The binder, a nanobody, covered a surface of a DsrE family protein from Verrucomicrobiota that was formed by two helices, the adjoining strands and a connecting loop.

Target sequence: MVAMGASRAGFRGKPMPVGSRHLTSRARVAYLRVVSVPVRKLGLLLSCAVTEPGFRHGVRLAQAALAGGVDVYLYCIDDGVTGVRDPELQSLRGRGLKLYACAYGAHQRGLPVDDTAAYAGLTVVSDLIASTDRFVSFN

Starting binder sequence: QVQLQESGGGLVQPGGSLRLSCAASGSISNAEYVGWYRQAPGKQREPVAISPLFGSPNYAEPVKGRFTISRDNAQNKVYLQMNSLKPEDTAVYYCWLAEPGLPTLSWGQGTQVTVSS

Predicted starting complex, target first:
Amino acid sequence: MVAMGASRAGFRGKPMPVGSRHLTSRARVAYLRVVSVPVRKLGLLLSCAVTEPGFRHGVRLAQAALAGGVDVYLYCIDDGVTGVRDPELQSLRGRGLKLYACAYGAHQRGLPVDDTAAYAGLTVVSDLIASTDRFVSFN
Amino acid sequence: QVQLQESGGGLVQPGGSLRLSCAASGSISNAEYVGWYRQAPGKQREPVAISPLFGSPNYAEPVKGRFTISRDNAQNKVYLQMNSLKPEDTAVYYCWLAEPGLPTLSWGQGTQVTVSS
């Protein structure tokens, strides 16, 4: 169970081995870069209202991920549907963000359903969880 | 993807009733939601009624107590019973549904309801 035996480059998803503590600082930085699994697809679930800090935190994470070349899929659910038209969020669509919203949540809140998002049902959330490399929720 | 077609619209006097029907080209038994939206001239499309696969139907405030949504899974139809109709109910009524796993809603072509003396 030495450093090479648990290297992420050779061992999918395994933690860094104890033996890697012998690496120099420069070699540890290179090791971490090599064994890091790149996040190519990020899923985000926003369930809090546009006025809550969690909503803004989610939008800012999406912005940062897009800037890093990550494919970002963001689903507004529950109170999060109140923020579909948020100008910052809408601007991210022009930068590749795939924006979804809960049709049921929009209906419950008297909100129109239009082309500001891909309105859908809840199984799209389960599909996003299954198909993204990371999935993070903001409540 | 299921295709939808509304029928049953028309001209009716205030206080009258209409029953809208929405025929689906395939099974609706697994649809996560079925519902109705409406669009009056110059307005945005607005919710009317929704029936989730699990739970009770929900209605927009202006139609509560007057409208009833139902579905017939055996015949692949969705209905909207509209009672005590008012002039402000005048709109094109659209049937819609959400199929599992599809990132878009299915919409019908719409049926005109006109409530006028």

Residues were numbered sequentially along each chain, without an antibody numbering scheme. At the start, binder Y33, P47, I50 and N58 met the target helix bearing Y104 and H107, while binder E32, P100 and G101 gathered around T123 on the other helix. Framework residues Y37, Q44 and W107 covered the target loop from L111 to V113, and CDR3 reached the target strands at Y100 and Y119.

All structures and changes in binding came from computation, not measurement. Each step was compared with the parent sequence, meaning the best design up to that point.

## Step 1: P100R

Under P100R, predicted binding to the target was essentially unaffected. Arginine lay against target T123 from this CDR3 position, as proline had, while a backbone hydrogen bond from binder N58 to target H107 was lost. The longer side chain found no new partner, and the edit was not kept.

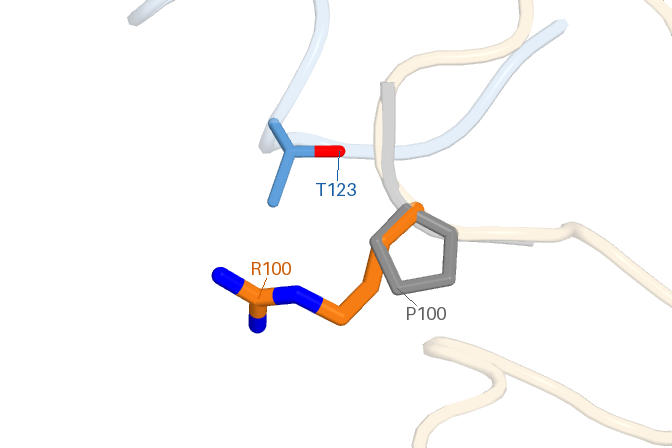
P100R beside target T123, with the old side chain in gray, the new one in orange and the target in blue. Dashes in these pictures mark polar contacts in a single prediction; the text counts only contacts that most of the models share.

## Step 2: A98H/L102I

Modelled binding after A98H/L102I was far weaker. Both CDR3 residues had only grazed the target, A98 at G121 and L102 at A120 and V124. The variant could not be placed reliably and was dropped. Histidine may have crowded a space suited to alanine, but neither edit was tested alone.

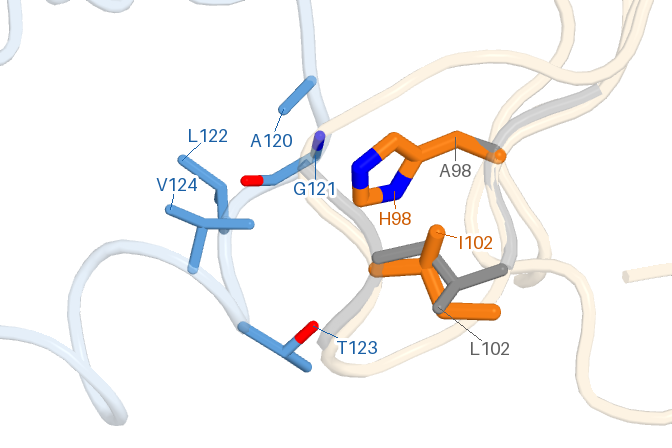
A98H/L102I overlaid on the earlier pose, with target residues A120 through V124.

## Step 3: Y33W/P100N

The predicted outcome for Y33W/P100N, compared with the parent sequence, was a large loss. Y33 in CDR1 had rested on target Y104 and G121, and binder P100 on target T123. No dependable complex emerged to show whether the larger ring or the polar asparagine was responsible, and both were discarded.

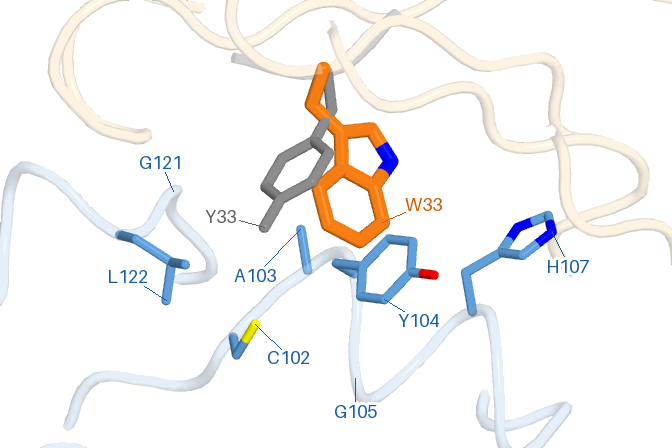
Y33W overlaid on the earlier pose, near target A103, Y104, H107 and G121.

## Step 4: Y33N

As far as predicted binding went, Y33N was highly detrimental. The variant had no well-defined position on the target and was rejected. This single edit suggested that a small polar amide could not replace the broad aromatic face that tyrosine had presented to target Y104 and G121.

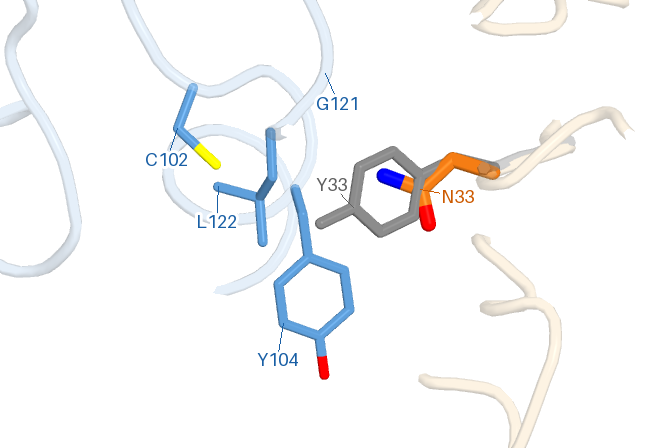
Y33N superimposed on the earlier pose, with target C102, Y104, G121 and L122.

## Step 5: P52K/P100F

After P52K/P100F, modelled binding moved sharply downward from the parent sequence. P52 in CDR2 had brushed target Y104, and binder P100 had contacted target T123. Replacing both prolines may have loosened the loops or added too much bulk, but the bound arrangement was too uncertain to tell. Neither edit was retained.

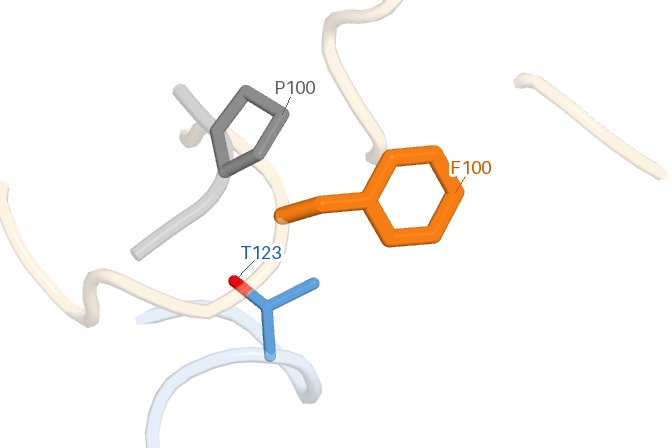
P100F laid over the earlier pose, beside target T123.

## Step 6: N58Q/G101T

Under N58Q/G101T, computed binding was much worse. The backbones of N58 in CDR2 and G101 in CDR3 had formed hydrogen bonds to target H107 and T123, respectively. A longer amide or a branched side chain could have disturbed that geometry, although no reliable structure confirmed it. The pair was set aside.

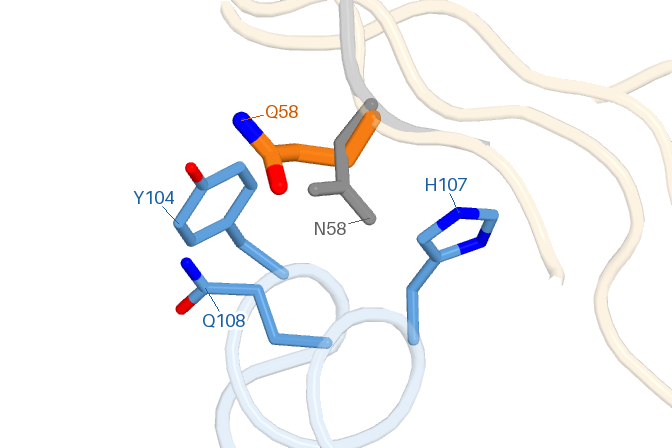
N58Q overlaid on the earlier pose, with target Y104, H107 and Q108.

## Step 7: Y59M/P100R

Binding after Y59M/P100R was predicted to be stronger. M59 in CDR2 only skimmed target H107, like the tyrosine before it, and binder R100 kept proline's contact with target T123, so the contacts did not explain the gain. Because P100R alone had been neutral, the benefit probably arose from Y59M or from the combination. Both edits entered the parent sequence.

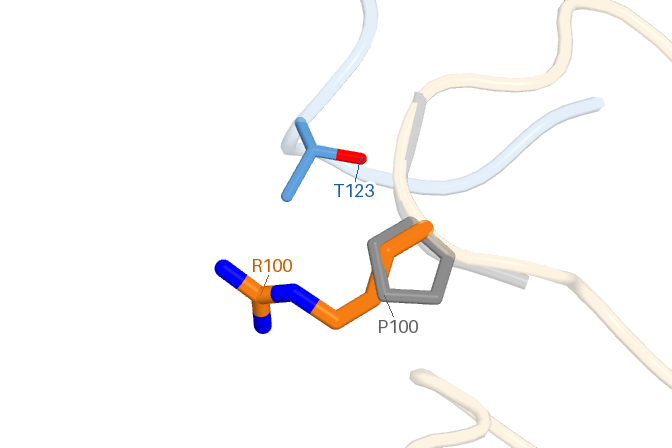
P100R next to target T123.

## Step 8: Y33F/T104E

Against the new parent sequence, the computed outcome for Y33F/T104E was a loss. Phenylalanine preserved the ring contacts with target Y104 and G121, and E104 in CDR3 remained, like threonine, at the margin of target Y119 and A120. Binder L105 gained a backbone hydrogen bond with target Y119, but binder R100 lost contact with target T123. Either the missing tyrosine hydroxyl or the added charge could have been costly, and neither edit was kept.

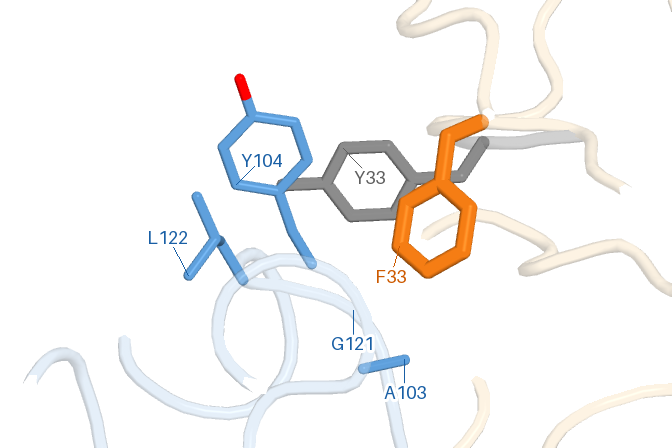
Y33F among target A103, Y104, G121 and L122.

## Step 9: M59E/T104L

For predicted binding, M59E/T104L was roughly neutral. Glutamate gave up methionine's faint contact with target H107, and leucine only grazed target Y119, where threonine had grazed both Y119 and A120. Neither side chain appeared to bear much of the interface, and the parent sequence stayed as it was.

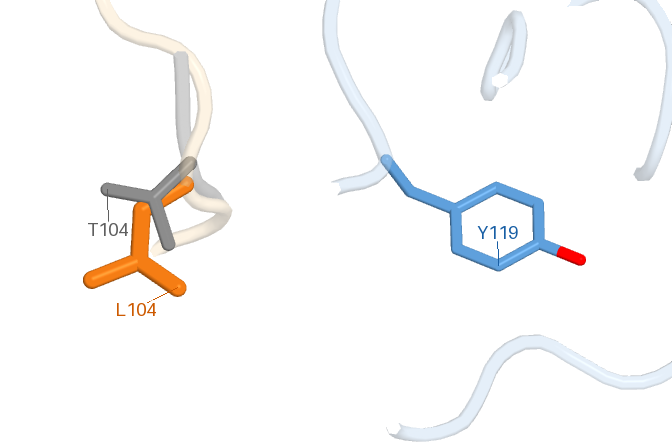
T104L beside target Y119.

## Step 10: Y33N

When Y33N was applied to the updated parent sequence, modelled binding fell steeply. As in step 4, removing the ring that lay on target Y104 and G121 left no credible complex. The edits acquired since then evidently did not compensate, and tyrosine was retained.

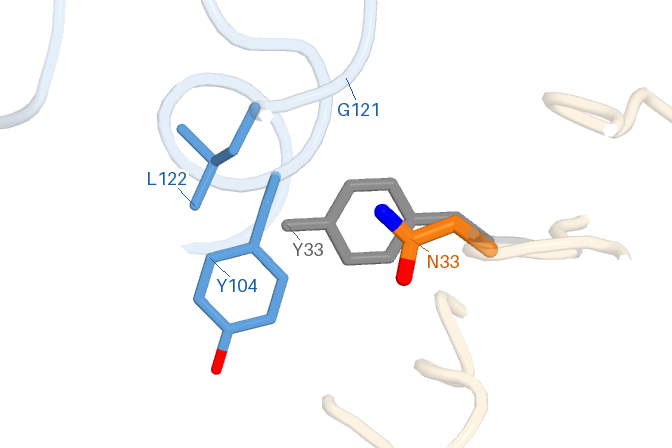
Y33N laid over the earlier pose, with target Y104, G121 and L122.

## Step 11: G101V/P103D

Under G101V/P103D, predicted binding was far worse. In CDR3, the G101 backbone had hydrogen-bonded to target T123, and P103 had rested against target Y100. The variant could not be positioned with confidence and was discarded. Aspartate would plausibly suit an aromatic neighbour less well than proline did, and valine might have strained the loop, but the effects were not separated.

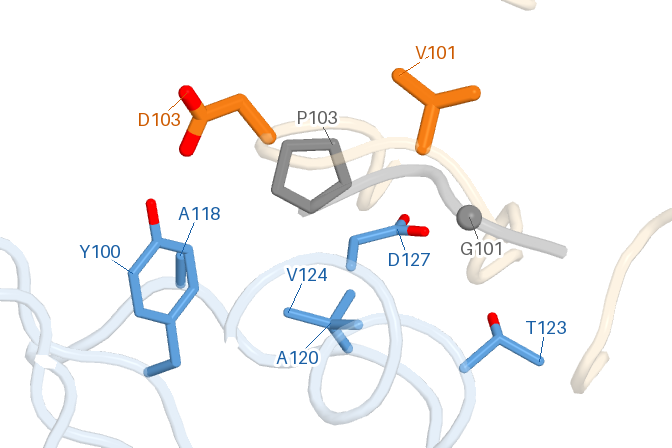
G101V/P103D with target residues including Y100, T123, V124 and D127.

## Step 12: N58Q/R100N

Computed binding after N58Q/R100N was much weaker. In the parent sequence, N58 hydrogen-bonded to target H107 through both backbone and side chain, and R100 leaned on target T123. With no trustworthy structure for the variant, the cause stayed unresolved. Each edit had appeared in an earlier unfavorable pair, never alone, and neither was carried forward.

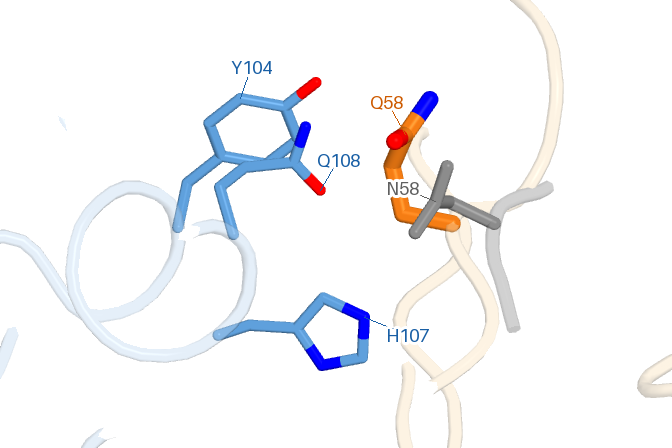
N58Q superimposed on the earlier pose, near target Y104, H107 and Q108.

## Step 13: G101R/L102Q

The predicted outcome for G101R/L102Q, relative to the parent sequence, was a gain. Binder R101 kept the backbone hydrogen bond to target T123 and also reached target D127, lying against it and forming a salt bridge. Binder Q102, like leucine, made only glancing contact with target A120 and V124. The charge pair offered a plausible explanation, though this step did not isolate it. Both edits were adopted.

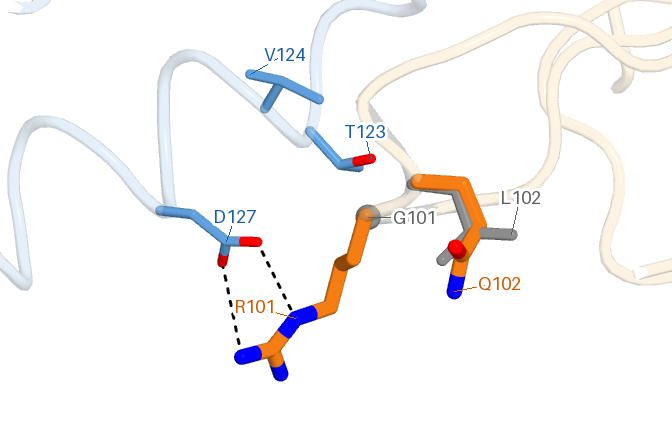
G101R/L102Q with target T123, V124 and D127.

## Step 14: Y33W/R101G

In terms of modelled binding, Y33W/R101G was severely detrimental. The edits enlarged the ring that had sat on target Y104 and G121 and removed the side chain that had paired with target D127. No reliable binding geometry was found, and the variant was dropped.

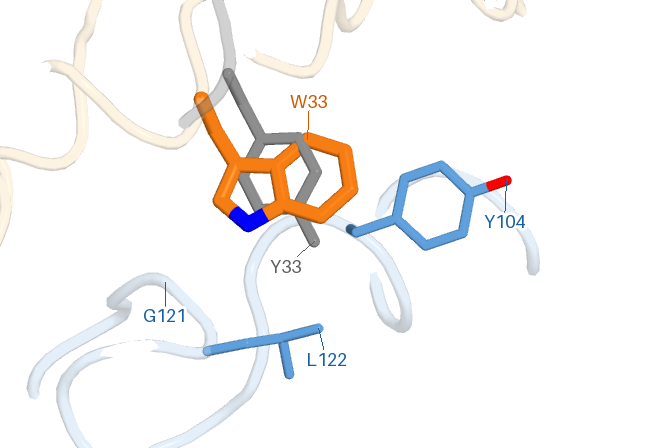
Y33W near target Y104, G121 and L122.

## Step 15: R101G

After R101G alone, predicted binding moved downward. Glycine maintained the backbone hydrogen bond to target T123 but lost the packing and salt bridge with target D127. This supported a role for arginine in the gain at step 13, and R101 was retained. The milder loss than in step 14 also implied that Y33W had done harm of its own.

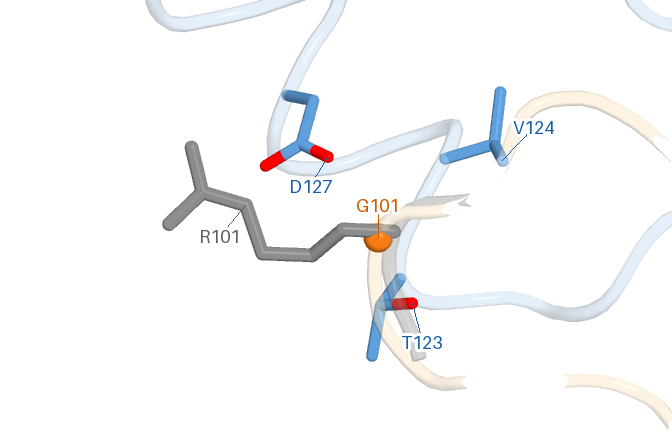
R101G beside target T123, V124 and D127.

## Step 16: T104G

Under T104G, binding to the target was predicted to be far better. Threonine had scarcely reached target Y119, whereas glycine formed a hydrogen bond with it, backbone to backbone. Glycine's small size and flexibility probably let CDR3 approach the target strand in a way that threonine, glutamate and leucine had not.

Elsewhere, binder Y33 gained contact with target A103, and binder P103 with target V124, while binder L105 left target A103. Binder R101 exchanged its hydrogen bond to target T123 for packing, and no longer lay against target D127, although the salt bridge persisted. The edit was kept.

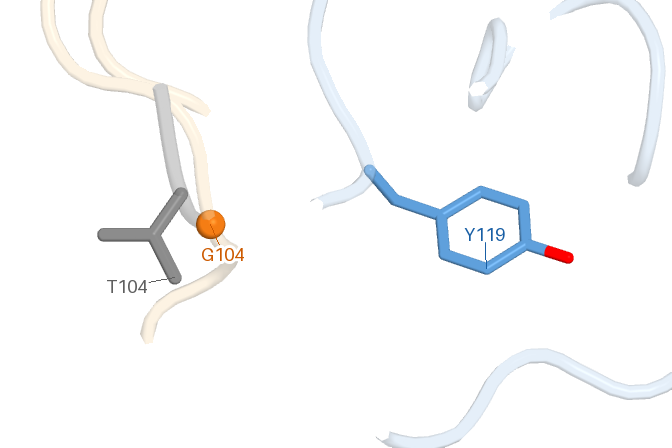
T104G next to target Y119.

## The resulting design

The best design carried Y59M/P100R/G101R/L102Q/T104G. It was predicted to bind far better than the starting design, and its interface was modelled with confidence.

Final binder sequence: QVQLQESGGGLVQPGGSLRLSCAASGSISNAEYVGWYRQAPGKQREPVAISPLFGSPNMAEPVKGRFTISRDNAQNKVYLQMNSLKPEDTAVYYCWLAERRQPGLSWGQGTQVTVSS

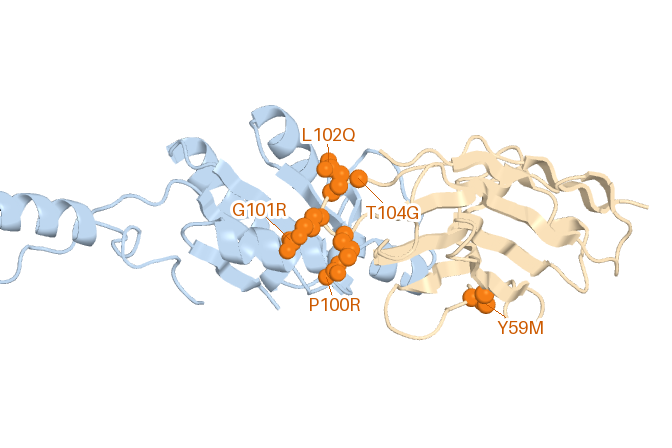
The whole final complex, with the target in pale blue, the binder in pale orange and the side chains that differ from the start as orange spheres.

## What the predictions favored

The predictions favored tyrosine at binder position 33 against target Y104 and G121, arginine at 101 to pair with target D127, and glycine at 104 to bond with the backbone of target Y119. Around these, binder E32 and R100 engaged target T123, binder N58 held target H107, and binder P103 met target Y100. Framework Y37, Q44 and W107 covered the target loop, although these residues and E32 were never varied. Binder position 100 accepted proline or arginine, and the peripheral positions 59 and 102 tolerated some change.

The clearest edits to avoid were a small polar residue or a bulkier ring at binder position 33, and removal of the arginine at 101. Threonine or valine at 101, glutamine at 58, asparagine or phenylalanine at 100, aspartate at 103, P52K and A98H/L102I accompanied large predicted losses only in pairs, so the case against each was less certain.